Scientist: Which surface of the target does this binder cover? The target is the N-terminal domain of a Paenibacillus mandelate racemase / muconate lactonizing enzyme, and its partner is a 94-residue minibinder.

Target sequence: MIELSDPLPVLDNQKVLNSKICSMEIYQFDCRFAEKRIRDFSNCHCGLFRISSNGISGWGEYRVKDEHFDFIRWASVFMHIKGLSISDAVHFVQNHKEPWGTIRTELASSALQDLITHLQNPNINVPQNINIPMERSFLFDQSQSYFSF

Starting binder: GLLDFLEHHDLTPDEFARLILHRIRLARQGRAVPVFFALAEPPDDEEYRRFEAGLDELVRIEGLSDEEERAAIRELIARQLGPILEERARRRRQ

Here is the predicted structure of the unmutated complex.
Amino acid sequence: MIELSDPLPVLDNQKVLNSKICSMEIYQFDCRFAEKRIRDFSNCHCGLFRISSNGISGWGEYRVKDEHFDFIRWASVFMHIKGLSISDAVHFVQNHKEPWGTIRTELASSALQDLITHLQNPNINVPQNINIPMERSFLFDQSQSYFSF
Amino acid sequence: GLLDFLEHHDLTPDEFARLILHRIRLARQGRAVPVFFALAEPPDDEEYRRFEAGLDELVRIEGLSDEEERAAIRELIARQLGPILEERARRRRQ
């Protein structure tokens, strides 16, 4: 496990943590093309989760092996952090670990951390006029399911 | 309305068209996978129904190159969603 020992500057952190979550989306892909080590794809569900604030996005990846996976019901918990500040969303996720379960908690935490990182360093990997439509278009084309908040 | 819906989900008209096209194509393959928008489904009004019907017609056309398809989508957006885009531009000037 790698530990991040030094937070970014406090003033930048406070400004970032007060930013509001504007939108989120979650994609479900066909795991046959996403993971070569999986031998049985019938119960495998994987995808991406995006949280955005101020035009900046953070991403997380998930993988679930579950025979009775109901993607829409499973993903619906993320509605609860729409419109919250990043700090409130982090608190919410940490306080709801049990009803969310490990995978959703880690997914949201990873996406929020990635968002924080990009908000603090807006020039790092910022897709400039990046063709979000083309990137989103590719993700839409690859998805089996899609949920937007 | 449709403009507020697109803004809520951070969707351009082109992205919305692509998402609906993808849903239509999956349905035609027998893979009717749900696409959900939290808080509201896309508006069920004449503007949306006409736009969706236009995309459904476009999917039926065989032999379109990728460039021809993109041009057809842009034309459909301009014809069907132009008034909405004009209203969006007007609101931004206030």
């Amino acid at each position: 496990m790698i530990e991040l020992s030094d937070p970014l500057p406090v003033l930048d952190n406070q400004k970032v943590l007060n930013s509001k979550i504007c939108s989120m989306e979650i994609y479900q892909f066909d795991c046959r093309f996403a993971e070569k080590r999986i031998r049985d794809f019938s119960n495998c569900h994987c995808g991406l989760f995006r949280i955005s604030s101020n035009g900046i996005s953070g991403w997380g990846e998930y993988r679930v092996k579950d025979e009775h996976f109901d993607f829409i019901r499973w993903a619906s918990v993320f509605m609860h952090i729409k419109g919250l500040s990043i700090s409130d969303a982090v608190h919410f996720v940490q306080n709801h670990k049990e009803p969310w379960g490990t995978i959703r908690t880690e997914l949201a935490s990873s996406a929020l951390q990635d968002l924080i990182t990009h908000l603090q360093n807006p020039n790092i990997n910022v897709p400039q006029n990046i063709n979000i439509p083309m990137e989103r278009s590719f993700l839409f084309d690859q998805s089996q399911s899609y949920f937007s908040f | 309305g449709l403009l507020d819906f697109l803004e809520h989900h951070d969707l351009t008209p082109d992205e919305f068209a692509r998402l609906i096209l993808h849903r239509i194509r999956l349905a035609r393959q027998g893979r009717a996978v749900p696409v959900f928008f939290a808080l509201a489904e896309p508006p069920d009004d004449e503007e949306y129904r006409r736009f969706e019907a236009g995309l459904d017609e476009l999917v039926r056309i065989e032999g379109l190159s990728d460039e021809e398809e993109r041009a057809a989508i842009r034309e459909l957006i301009a014809r069907q969603l132009g008034p909405i885009l004009e209203e969006r531009a007007r609101r931004r000037r206030q």

Colleague: It covers a strand near the target's C-terminus, around Y146 to S148, and the preceding helix, which carries R136 and F140. A binder strand pairs with the target strand, and two binder helices add contacts alongside. All the structures and binding effects we discuss are computed, and none is measured.

Scientist: Take the starting binder as the incumbent, the design to beat. What does D to Y at position 14 do?

Colleague: Predicted affinity decreases sharply. D14, in the binder's second helix, has no stable contact with the target, and the tyrosine mutant cannot be placed reliably, so the contacts offer no explanation. The incumbent stays.

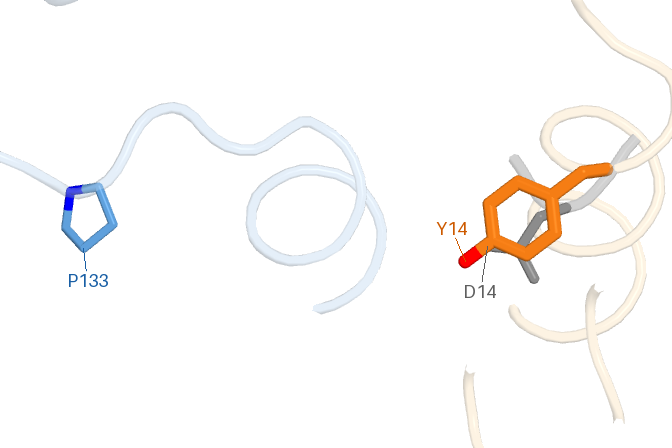
D to Y at binder position 14 near target P133, with the old side chain gray, the new one orange and target residues blue. In every panel, a dashed line is a polar contact in that particular model; the text goes by what most predictions agree on, which may be fewer bonds.

Scientist: And H to R at position 22, in the same helix?

Colleague: That is predicted to be harmful, so histidine remains. It rests against target F140 and D141 and hydrogen-bonds to the backbone of F140 and S143. The mutant's placement is uncertain, but arginine may be too long to make the same bonds.

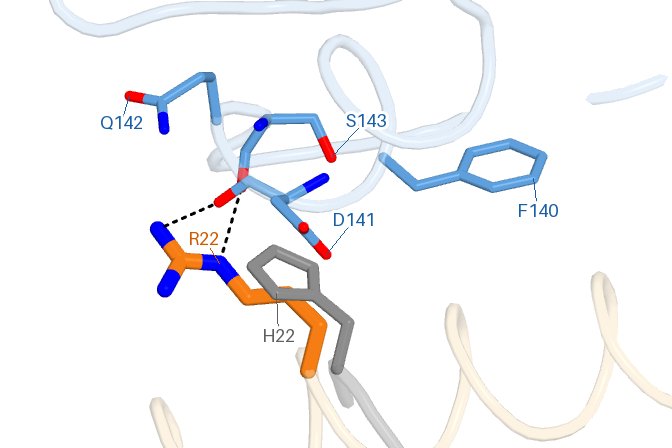
H to R at binder position 22, with target F140, D141, Q142 and S143.

Scientist: What about L to Q at position 19?

Colleague: Predicted affinity is far lower, and the substitution is dropped. This second-helix leucine nestles against the target's F140 and Y146. Glutamine yields no dependable binding geometry; its polar amide is probably a poor partner for two aromatic rings.

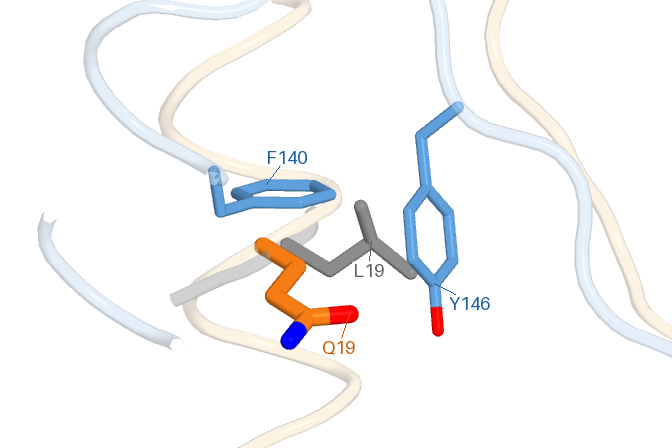
L to Q at binder position 19, with target F140 and Y146.

Scientist: In the first helix, how does H to P at position 9 fare?

Colleague: It is predicted to be very harmful. The binder's H9 touches and hydrogen-bonds to target S148, while its backbone bonds to target R136. The mutant has no clear docked position. Proline lacks histidine's polar ring and could also distort the helix.

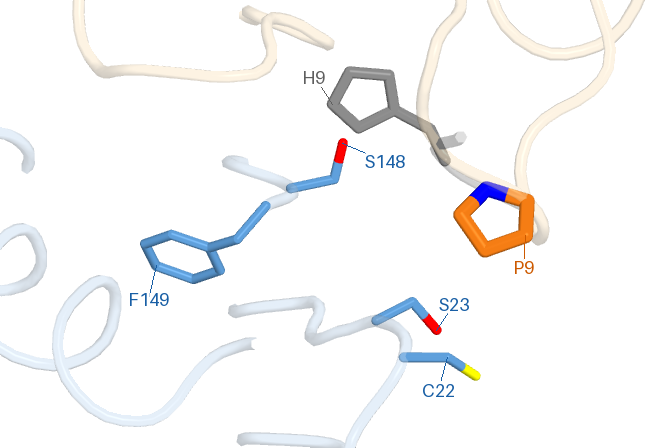
H to P at binder position 9, with target C22, S23, S148 and F149.

Scientist: And H to N at position 9?

Colleague: Predicted affinity again decreases steeply, so H9 stays. No trustworthy arrangement emerges for this mutant. Asparagine can form hydrogen bonds, which suggests that histidine's reach or shape against target S148 matters too.

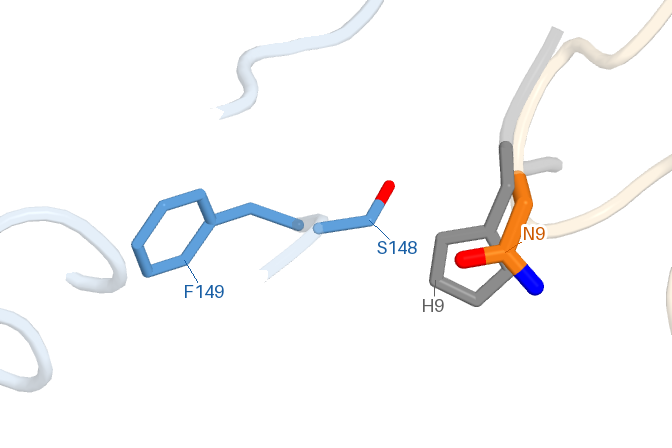
H to N at binder position 9, overlaid on the incumbent's pose, with target S148 and F149.

Scientist: What happens with D to L at position 10?

Colleague: The mutant has much lower predicted affinity and is set aside. The binder's D10 lies in a loop and bonds to target R136 through its backbone. Leucine could in principle do that too, but the complex is too uncertain to tell. Perhaps this loop needs a polar side chain.

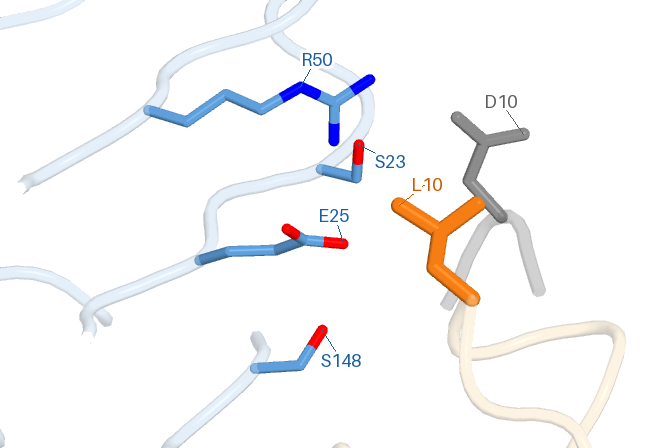
D to L at binder position 10, with target S23, E25, R50 and S148.

Scientist: How about L to D at position 39?

Colleague: Predicted affinity increases, and this mutant becomes the incumbent. Leucine, in the loop after the binder's strand, makes no lasting target contact, whereas aspartate forms a salt bridge with target K82. The binder's P34 also gains a backbone hydrogen bond with target Y146. The charge pair plausibly helps hold the strands together.

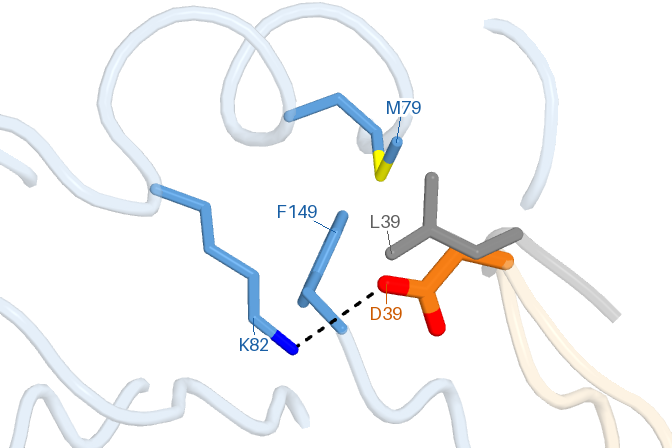
L to D at binder position 39, with target M79, K82 and F149.

Scientist: With D39 in place, what does H to M at position 9 give?

Colleague: A large decrease in predicted affinity, so the incumbent holds. Its histidine still lies against target S148 and hydrogen-bonds to it, while the mutant's docking is unresolved. Methionine offers bulk, but probably cannot replace a flat, polar ring.

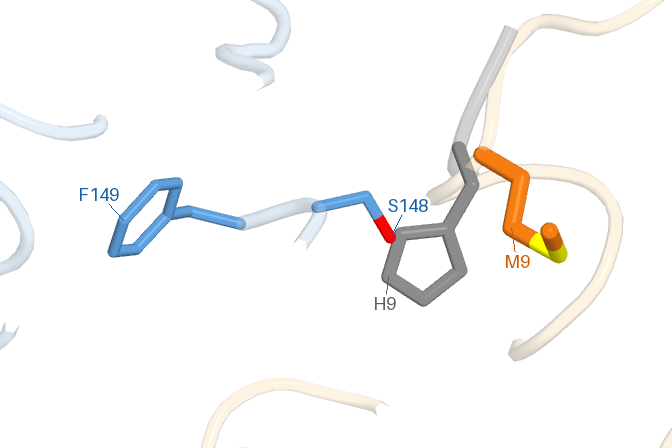
H to M at binder position 9, with target S148 and F149.

Scientist: And L to F at position 19?

Colleague: Predicted affinity is lower, and leucine is retained. Phenylalanine still meets target F140 and Y146, but the binder's H22 loses its hydrogen bonds to the target backbone, and its D39 loses the bridge to target K82. The larger ring may nudge the binder out of position.

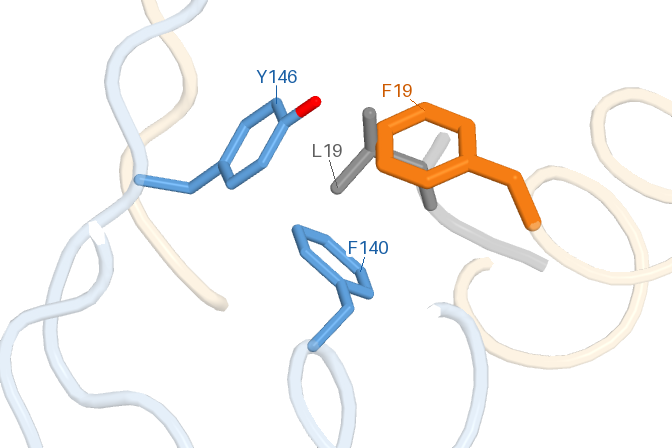
L to F at binder position 19, with target F140 and Y146.

Scientist: What does D to Y at position 14 do on the present incumbent?

Colleague: Here predicted affinity increases greatly, and Y14 joins D39 in a new incumbent. Aspartate has no stable target contact and tyrosine only grazes target S137, too little to explain the gain. The same substitution is predicted to be very harmful without D39, so its effect appears to depend on the background.

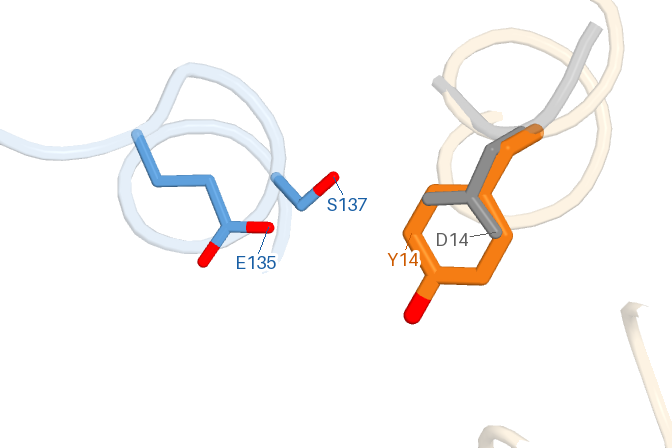
D to Y at binder position 14, with target E135 and S137.

Scientist: From there, what about L to H at position 19?

Colleague: It is predicted to be strongly harmful and is not kept. The prediction settles on no convincing complex. Histidine is likely too polar, or too different in shape, to fill leucine's place against target F140 and Y146.

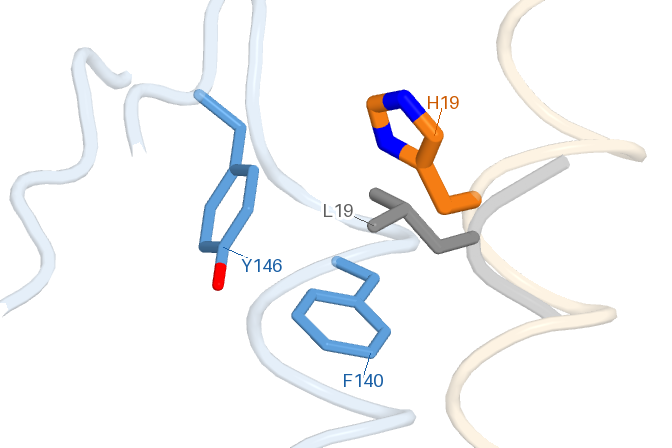
L to H at binder position 19, overlaid on the incumbent's pose, with target F140 and Y146.

Scientist: And L to G at position 19?

Colleague: Predicted affinity is far lower, so leucine stays. The mutant cannot be positioned with confidence. Glycine has no side chain to cover target F140 and Y146, and it may loosen the binder's helix as well.

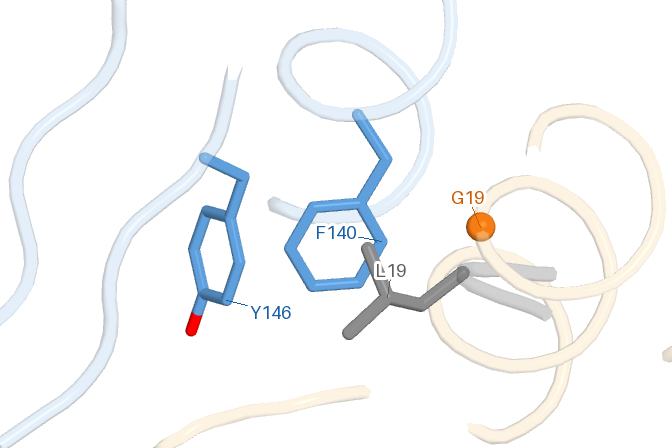
L to G at binder position 19, overlaid on the incumbent's pose, with target F140 and Y146.

Scientist: On the binder's strand, how does F to R at position 36 do?

Colleague: Predicted affinity decreases, leaving the incumbent unchanged. Arginine preserves both the packing against target I72 and F147 and the backbone pairing with target Y146 and S148. The binder's P34 even gains contact with target I72 and S145. Presumably a flexible, charged chain suits this hydrophobic patch less well than an aromatic ring does.

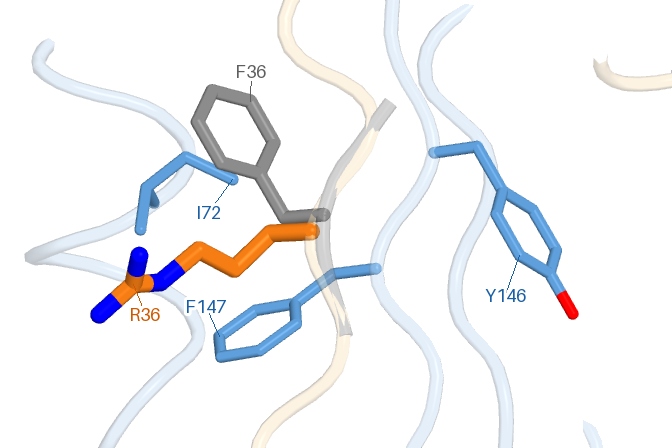
F to R at binder position 36, with target I72, Y146 and F147.

Scientist: What about D to S at position 10?

Colleague: That substitution is predicted to be harmful, and aspartate stays. In this incumbent, D10 makes a salt bridge with target R50 besides its backbone bond to target R136. Serine keeps only the backbone bond, and binder L11 replaces binder E15 in packing against R136. Since both serine and leucine lack it, the negative charge is a likely factor.

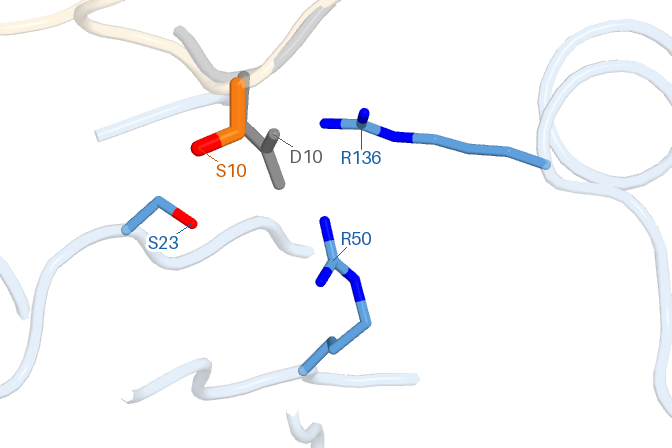
D to S at binder position 10, with target S23, R50 and R136.

Scientist: And L to A at position 26?

Colleague: This is predicted to be helpful, so A26 enters the incumbent. Leucine, in the second helix, only brushes target S143 and Q144, and alanine makes no persistent contact. Meanwhile the binder's F37 regains the contact with target Y146 seen in the starting design. A smaller, helix-friendly residue may let the binder settle more comfortably.

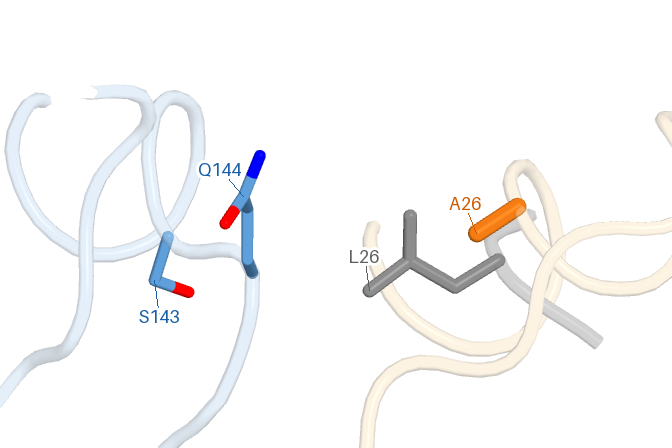
L to A at binder position 26, with target S143 and Q144.

Scientist: What does F to Q at position 37 do?

Colleague: Predicted affinity is much lower, and phenylalanine is kept. From the binder's strand, its ring lies against target Y146 and S148. The mutant's binding mode is unclear, but glutamine probably cannot supply that broad, nonpolar face.

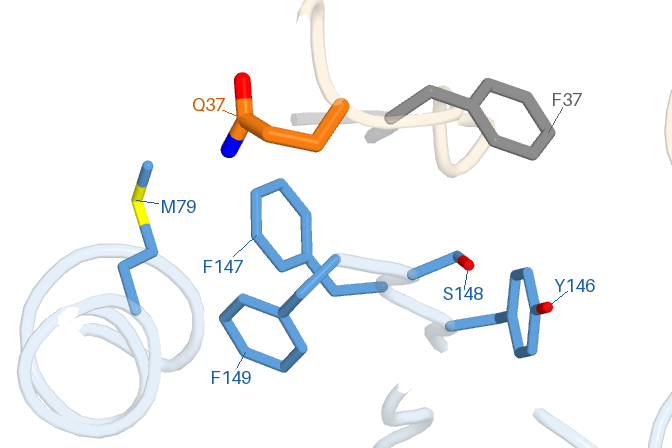
F to Q at binder position 37, with target M79, Y146, F147, S148 and F149.

Scientist: Which design comes out best overall?

Colleague: The one combining D to Y at position 14, L to A at position 26 and L to D at position 39. Its predicted affinity is far higher than the starting binder's, and its interface is modelled with confidence.

Final binder: GLLDFLEHHDLTPYEFARLILHRIRAARQGRAVPVFFADAEPPDDEEYRRFEAGLDELVRIEGLSDEEERAAIRELIARQLGPILEERARRRRQ

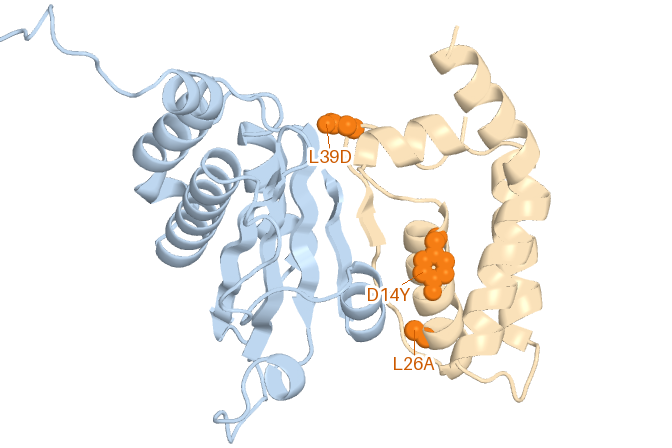
The whole final complex, with the target pale blue, the binder pale orange and the side chains that differ from the start as orange spheres.

Scientist: So what does this target want from a binder?

Colleague: The predictions favor a strand that pairs with the backbone of target Y146 and S148, with hydrophobic side chains around it. In the binder, that means phenylalanine at 36 for target I72 and F147, phenylalanine at 37 for target Y146, and leucine at 19 for target F140 and Y146.

Around that core, they favor binder histidines at 9 and 22 for hydrogen bonding, and aspartates at 10 and 39 to meet target R50 and K82. Alanine is preferred to leucine at binder position 26, and tyrosine is favored at 14, though only with D39 present. They argue against polar or charged replacements in the hydrophobic core, a bulkier or absent side chain at 19, removing the charge at 10, and giving up either of those histidines.